Student: A histidine sits among leucines on the strands of this site. What protein is it part of, and what faces it?

Tutor: The target is a fibrinogen C-terminal domain-containing protein from Drosophila gunungcola, possibly just one domain of it, and the binder is a nanobody. Structures and effects on binding all come from a model's assessment of the interface, not from measurement.

Student: Here is the target: MTIQKRFDGSLSFDRKWEDYKIGFGHIQSEFFIGLEAINRITERHQHELLISITDINGQSAHALYENFQIGRENEGYALKSLGKYSGLAGDFLSHQLHKKFTTLDKNNDANYNLNCARDGNGGYWYNGCMDKNLNAKYYASGFPWGQTMLRSIIMMIRPK

And the starting nanobody: QVQLQESGGGLVQAGGSLRLSCKASGIIFSTFTMTWYRQAPGKERELVALITTDGRIFTVDSVKGRFTISRDNVQNTVYLEMNNLKPEDTAVYYCNAEETERRLSYWGQGTQVTVSS

Modelled complex:
Amino acid sequence: MTIQKRFDGSLSFDRKWEDYKIGFGHIQSEFFIGLEAINRITERHQHELLISITDINGQSAHALYENFQIGRENEGYALKSLGKYSGLAGDFLSHQLHKKFTTLDKNNDANYNLNCARDGNGGYWYNGCMDKNLNAKYYASGFPWGQTMLRSIIMMIRPK
Amino acid sequence: QVQLQESGGGLVQAGGSLRLSCKASGIIFSTFTMTWYRQAPGKERELVALITTDGRIFTVDSVKGRFTISRDNVQNTVYLEMNNLKPEDTAVYYCNAEETERRLSYWGQGTQVTVSS
Repeated sequence: MTIQKRFDGSLSFDRKWEDYKIGFGHIQSEFFIGLEAINRITERHQHELLISITDINGQSAHALYENFQIGRENEGYALKSLGKYSGLAGDFLSHQLHKKFTTLDKNNDANYNLNCARDGNGGYWYNGCMDKNLNAKYYASGFPWGQTMLRSIIMMIRPK
Repeated sequence: QVQLQESGGGLVQAGGSLRLSCKASGIIFSTFTMTWYRQAPGKERELVALITTDGRIFTVDSVKGRFTISRDNVQNTVYLEMNNLKPEDTAVYYCNAEETERRLSYWGQGTQVTVSS
């Protein structure tokens, strides 16, 4: 089940809490399925999370987390579990474990006074301001990813 | 020396079937996650299906129910069974082998699949 796609920057990810809660975009194009849907699905059964990334040079890799779950809205949709990591995309989510989701209009990052989601950076499970953010602003060729750029991502979940 | 060799591509009519194979040598195949990617002309390489070392499978929505990934750890081979092929499935298909602890990634040369209407 695909929960997010980015590949051309046609859809803004600079969205408020309510948009991240209910989802935005179209399933045949770029989209985010919504934090509420992800919570309902992952709360009922254990799920694995696959993140496939492709950089601006066409190089592809994946990250696999074997027990992905997020909390309810009253828990800030916190990243509750990830499970064992594998793949060559890098373990870029484990530092976000137990962090609440933050958007431009709702700062849930208790360890940081600035709202890192402002200035077009998108909503995310911030742990301070970060250089590897799947929801970062998409420029002409892609979006920032550490010292490189990503062109596309696909996020998928499956029941365990 | 590591080699991944894809085979089984070709020209097929819409609605037809193909079975792709990727035979690996020079690796401990059972420790690698195996993935099929495809690249149509003028498009980015995209994930098609992935199978982990212990047989867990991810398949993209556009081919779900039509394509099946499997592996044979005795023959050191990963397969892609493609049924009900459509013209939009036309691409070069690549196999990839990844092993996390040693940070290894290997690619095959690709096999062409062409689906005519």

Numbering is sequential along each chain, not by an antibody scheme. The first design is Arg56Gln, in CDR2. That arginine lies against the target's Glu48 and forms salt bridges with it and Glu66. What happens?

Tutor: It comes out behind in the prediction. Glutamine hydrogen-bonds to the target's Arg158, but both salt bridges go, as does a bond from the binder's Glu98 to the target's Leu88 backbone. A neutral amide probably cannot replace a positive charge beside two carboxylates.

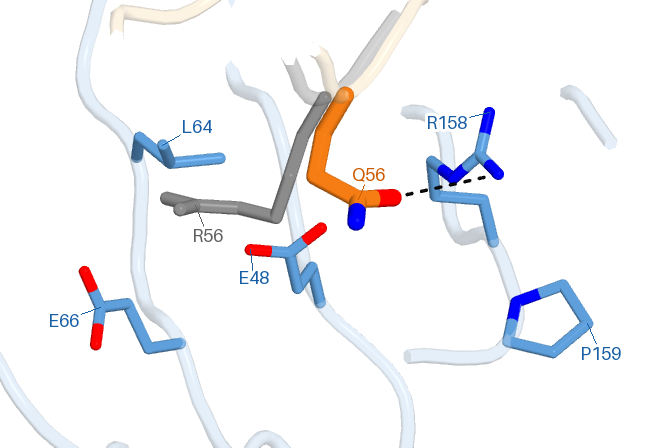
Arg56Gln near the target's Glu48, Glu66 and Arg158, with the old side chain gray, the new one orange and target residues blue. Throughout, dashed lines are the polar contacts of just the one model drawn; a bond that most other predictions lack is treated as absent in the text.

Student: What about Leu50Tyr + Ser105Leu? The binder's Leu50, in CDR2, rests on the target's own Leu50 and His62, while Ser105 in CDR3 grazes the target's Leu88.

Tutor: The predicted effect is strongly negative, and the model finds no reliable placement for the nanobody. Tyrosine may be too bulky here, though the two changes cannot be separated.

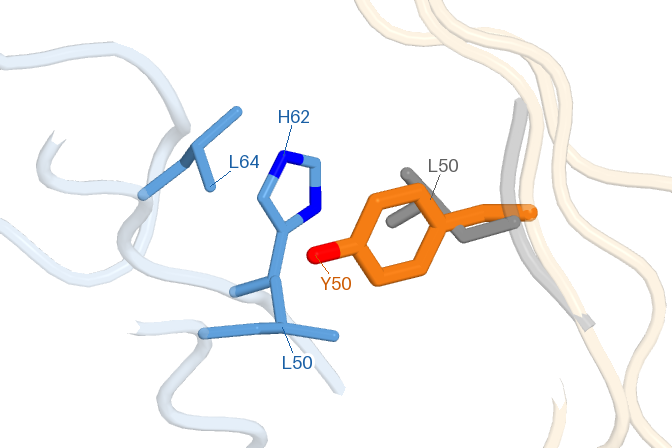
Leu50Tyr laid onto the earlier design's pose, with the target's Leu50, His62 and Leu64.

Student: And Leu50Val, at that same contact with the target's Leu50 and His62?

Tutor: It outperforms the start in silico and becomes the incumbent. Valine keeps both contacts. The binder's Thr35 gains a hydrogen bond to His62, while its Glu98 loses its bond and packing there. A shorter hydrophobic side chain may let the histidine settle differently.

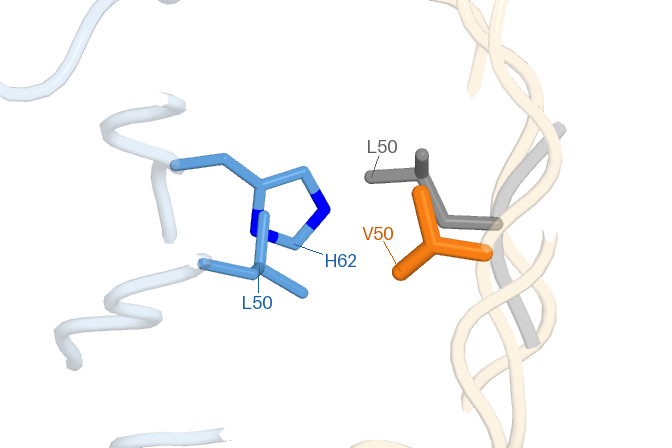
Leu50Val beside the target's Leu50 and His62.

Student: Phe58 in CDR2 lies across the target's Leu50, Leu64, Met156 and Arg158. How does Phe58Tyr fare?

Tutor: It is predicted to impair binding. The ring keeps those neighbors and tyrosine adds a hydrogen bond to the target's Glu48, so the contacts do not explain the setback.

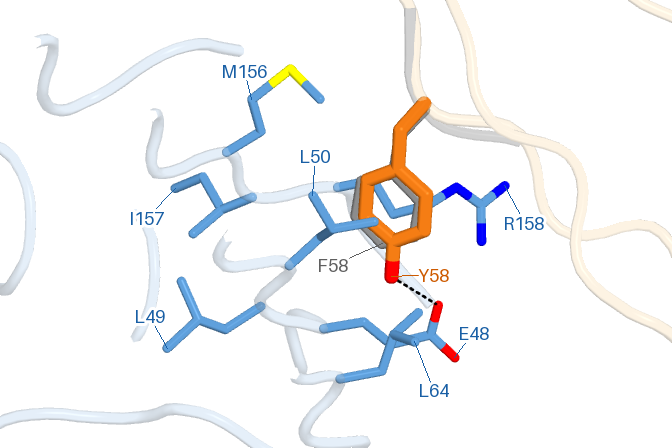
Phe58Tyr among the target's Glu48, Leu50, Leu64, Met156 and Arg158.

Student: Thr100 in CDR3 touches the target's Ser86 and Gly87 and hydrogen-bonds to the Gly87 backbone. What does Thr100Ser do?

Tutor: It underperforms in silico. Serine preserves those interactions, and the binder even gains contacts, from Leu47 to the target's Ile154 and from Asp61 to its Thr2 backbone. Threonine's methyl might help fill the space or orient the hydroxyl.

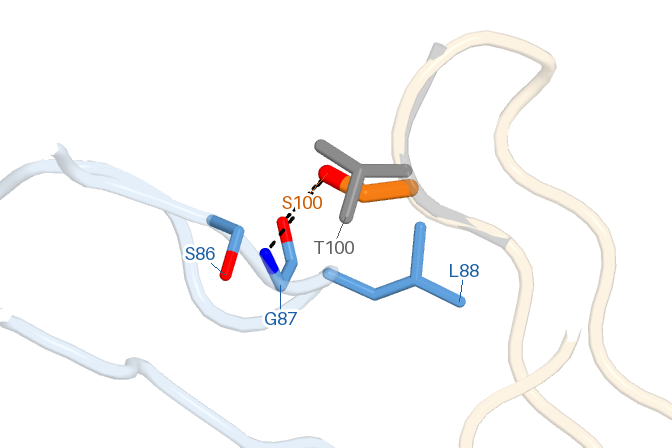
Thr100Ser beside the target's Ser86, Gly87 and Leu88.

Student: How about Phe58Val, replacing the ring over the target's Leu50, Leu64, Met156 and Arg158?

Tutor: That comes out far behind in the prediction, with no dependable binding arrangement. Valine is probably too short to span this broad, largely hydrophobic patch.

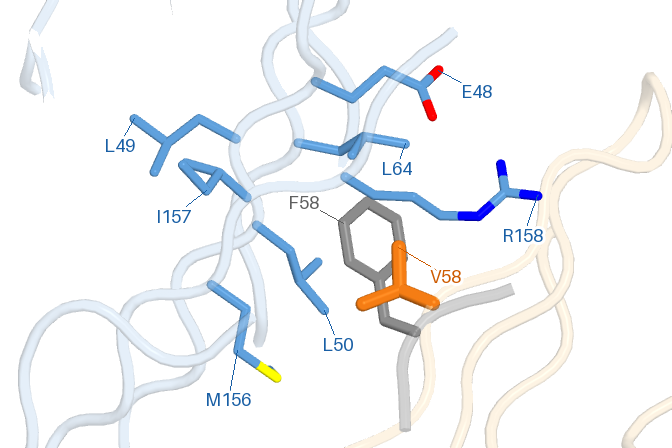
Phe58Val with the target's Leu50, Leu64, Met156 and Arg158.

Student: Leu104 in CDR3 only brushes the target's Leu88. What of Leu104Arg?

Tutor: It is predicted to impair binding severely, and the model cannot settle on a complex. So faint a contact hardly explains that; perhaps a long, charged side chain disturbs the loop.

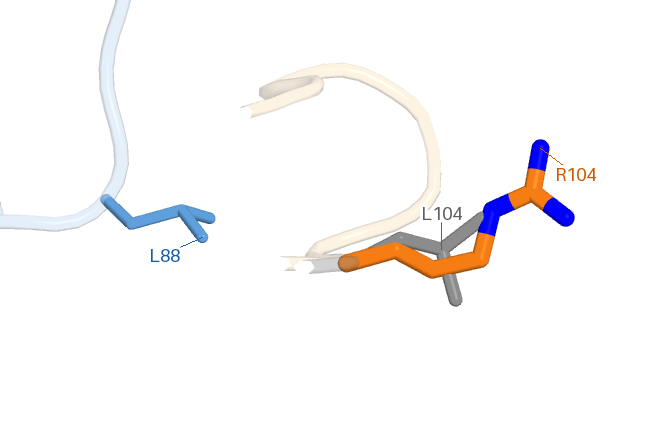
Leu104Arg near the target's Leu88.

Student: Ile57 in CDR2 hydrogen-bonds through its backbone to the target's Arg158. What happens with Ile57Pro?

Tutor: The predicted effect is strongly positive, so the incumbent now carries Leu50Val + Ile57Pro. Proline itself scarcely meets Arg158, but the binder's Thr52 now lies against that arginine and hydrogen-bonds to it, and its Arg45 bonds to the target's Gly58 backbone. The binder's Arg56 gives up its packing against Glu48 and its salt bridge to Glu66. Proline restricts the backbone, which may hold CDR2 in a shape that suits Arg158.

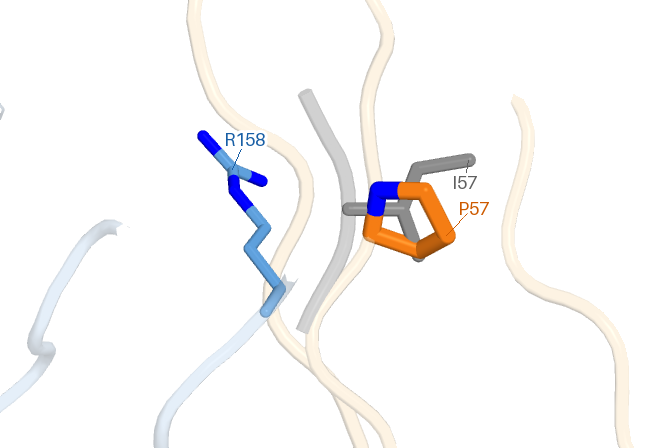
Ile57Pro next to the target's Arg158.

Student: Phe58 now touches the target's Ile157 as well as Leu50, Leu64, Met156 and Arg158. How does Phe58Tyr do in this setting?

Tutor: It underperforms badly in silico, leaving the nanobody's position uncertain. There are no trustworthy contacts to explain why one hydroxyl costs so much.

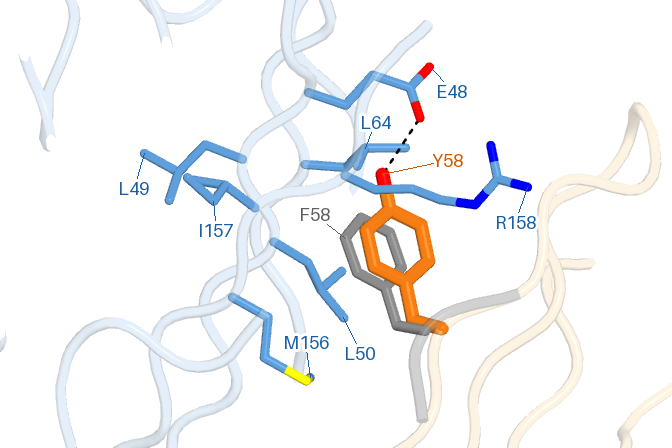
Phe58Tyr with the target's Leu50, Leu64, Met156, Ile157 and Arg158.

Student: And Phe58Met, on that same patch?

Tutor: The predicted effect is negative. Methionine reaches the target's Leu50, Met156, Ile157 and Arg158, but not Leu64. Arg158 also loses its packing with the binder's Thr52 and its salt bridge with the binder's Asp54. A flexible chain may support this cluster less well than a flat ring.

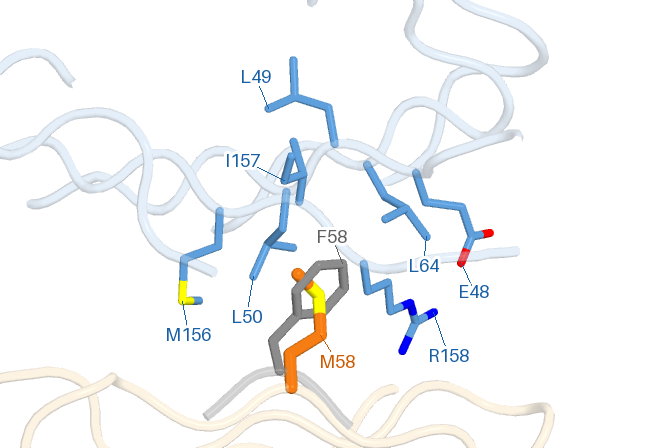
Phe58Met among the target's Leu50, Leu64, Met156, Ile157 and Arg158.

Student: What about Leu104Ser, where the leucine skims the target's Leu88?

Tutor: It comes out about level in the prediction, and the incumbent stays. Serine is just as marginal a contact. Leucine seems dispensable, which suggests that arginine's trouble came from what it introduced.

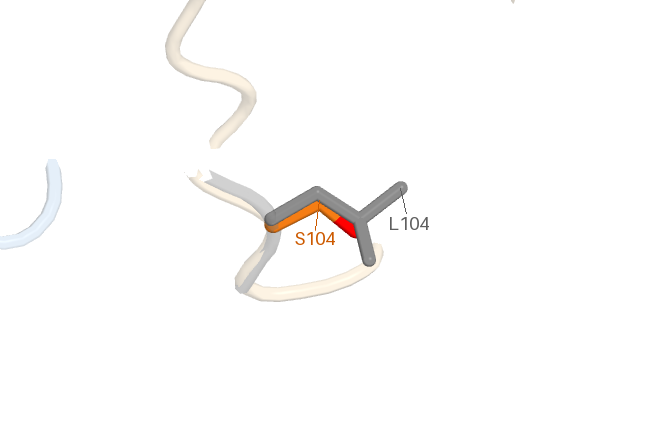
Leu104Ser, with no target residue close enough to be drawn.

Student: Consider Thr52Arg + Arg56Leu. Thr52 touches and hydrogen-bonds to the target's Arg158. Arg56 forms a salt bridge with the target's Glu48, lies along Arg158 and Lys160 despite the like charges, and makes backbone-mediated bonds to Arg158 and Pro159.

Tutor: This design falls far behind in the prediction and has no credible docked position. It puts a positive charge beside Arg158 and removes Glu48's partner; either or both could be responsible.

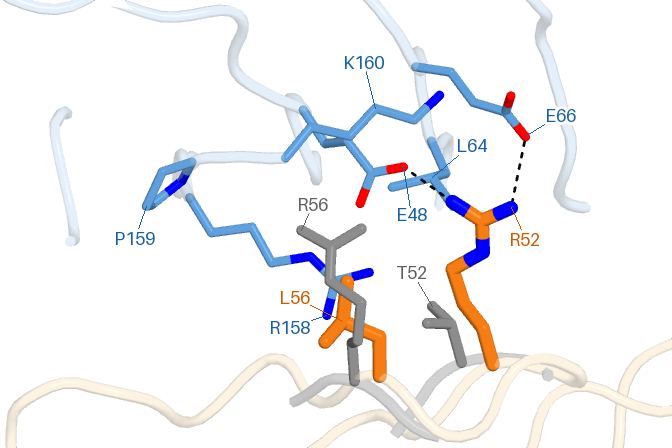
Thr52Arg + Arg56Leu near the target's Glu48, Arg158, Pro159 and Lys160.

Student: And Thr52Val + Ser105Thr? Thr52 has that bond to the target's Arg158, and Ser105 is at the fringe of its Leu88.

Tutor: The pair is predicted to impair binding. Val52 touches the target's Leu64 instead of Arg158, and Thr105 remains peripheral. The binder also loses Arg56's backbone bond to Arg158 and Trp107's contact with the target's Ser60. Valine has threonine's shape without its hydroxyl, a plausible cause, though it is not isolated here.

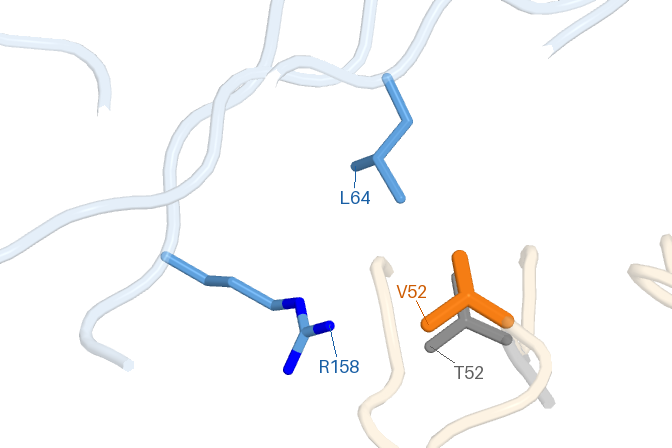
Thr52Val with the target's Leu64 and Arg158.

Student: What does Thr100Leu do, where threonine meets the target's Ser86 and bonds to the Gly87 backbone?

Tutor: The predicted effect is strongly negative. Leucine still touches both residues but cannot make the hydrogen bond. Since serine kept that bond and suffered less, the hydroxyl probably matters more than the methyl.

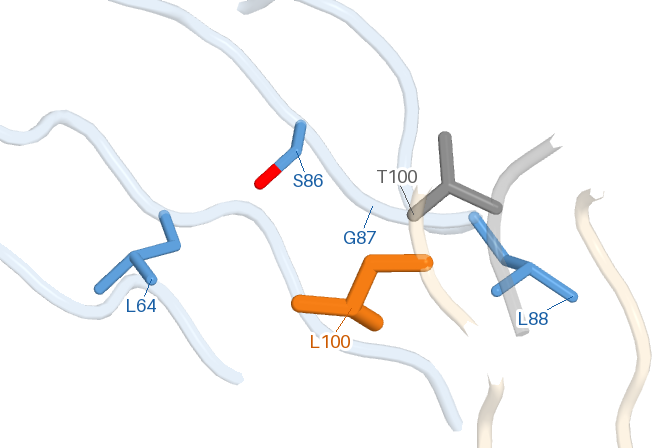
Thr100Leu beside the target's Ser86, Gly87 and Leu88.

Student: How about Arg56Ala, trimming the side chain that reaches the target's Glu48, Arg158, Pro159 and Lys160?

Tutor: It underperforms in silico. Alanine retains only the backbone bond to Arg158. The binder's Pro57 gains a backbone bond to Arg158 and its Phe58 meets Glu48, while Thr52 loses its packing against Arg158. As with glutamine, the missing salt bridge is a likely cost.

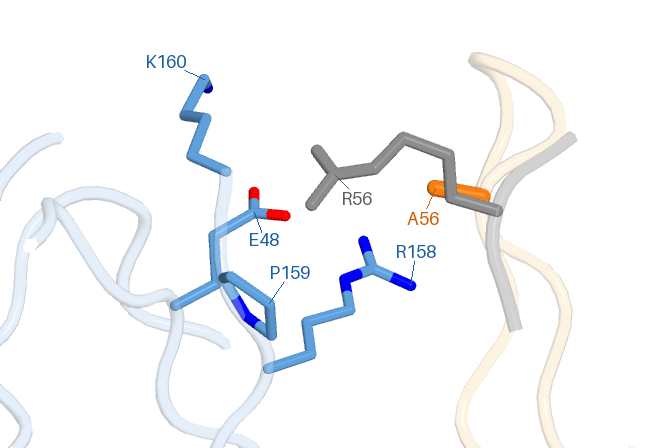
Arg56Ala near the target's Glu48, Arg158, Pro159 and Lys160.

Student: What about Ile28Thr + Phe58Tyr? Ile28 in CDR1 has no steady contact with the target, and Phe58 covers its Leu50, Leu64, Met156, Ile157 and Arg158.

Tutor: Together they come out ahead in the prediction, and both join the incumbent. Tyr58 keeps that patch except Leu64, which the binder's Thr52 now touches. Thr28 makes no steady contact either. Tyrosine alone fared much worse on the same background, so its benefit appears to depend on Thr28, for reasons the contacts do not reveal.

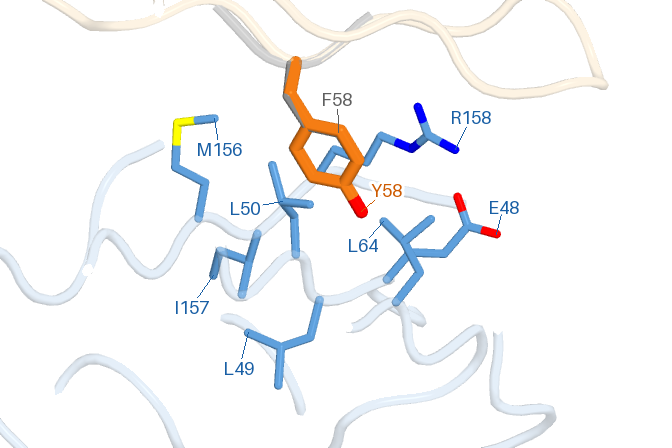
Phe58Tyr among the target's Leu50, Leu64, Met156, Ile157 and Arg158.

Student: And Val50Tyr + Leu104Tyr? Val50 sits against the target's Leu50 and His62, and Leu104 hardly reaches its Leu88.

Tutor: That underperforms by a wide margin in silico, with no reliable complex. Crowding at position 50 is plausible, but Tyr104 could contribute too.

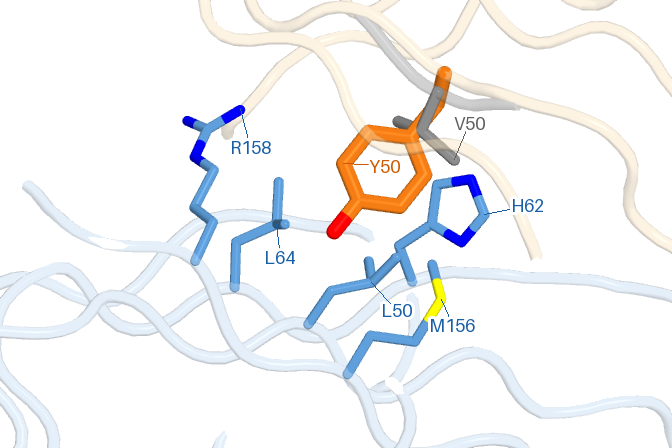
Val50Tyr laid onto the earlier design's pose, with the target's Leu50, His62 and Leu64.

Student: What does Val50Phe alone do at that contact with the target's Leu50 and His62?

Tutor: It is predicted to impair binding greatly, again without a convincing placement. Here the ring is the only change, and it has no hydroxyl, so bulk is the likeliest problem.

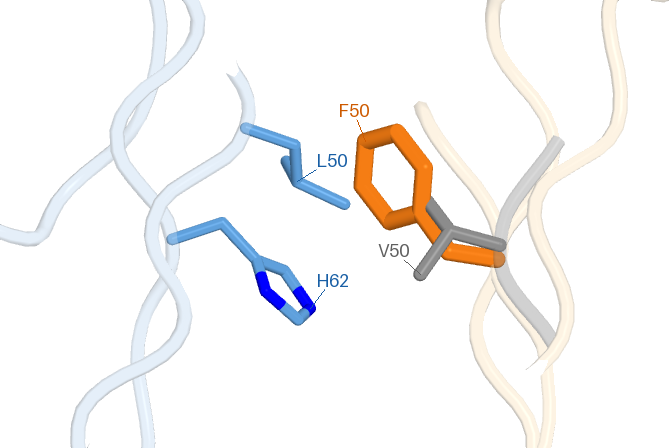
Val50Phe beside the target's Leu50 and His62.

Student: Which design is best overall?

Tutor: The one carrying Ile28Thr + Leu50Val + Ile57Pro + Phe58Tyr. It comes out far ahead of the start in the prediction, with a confidently modelled interface. Its sequence is: QVQLQESGGGLVQAGGSLRLSCKASGITFSTFTMTWYRQAPGKERELVAVITTDGRPYTVDSVKGRFTISRDNVQNTVYLEMNNLKPEDTAVYYCNAEETERRLSYWGQGTQVTVSS

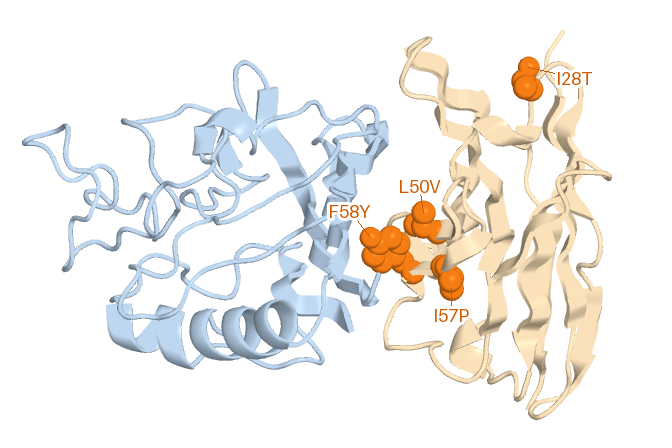
The whole final complex, target pale blue and binder pale orange, with side chains that differ from the start as orange spheres.

Student: So what does this target want from a binder?

Tutor: The predictions favor an interface built around CDR2. Binder position 50 needs a compact hydrophobic side chain against the target's Leu50 and His62. Position 58 needs an aromatic ring over the target's Leu50, Met156 and Arg158: phenylalanine, or tyrosine when paired with Thr28. Proline at 57 gives the largest predicted gain, probably by shaping the loop so that the binder's Thr52 and Asp54 engage Arg158. Arginine at 56 supplies a partner for the target's Glu48, and in CDR3, threonine at 100 bonds to the target's Gly87 backbone.

The predictions argue against rings at 50, valine or methionine at 58, neutral replacements at 56, losing the hydroxyl or methyl at 100, and arginine at 104. Replacing Thr52 also looks unfavorable, though that evidence comes only from paired changes.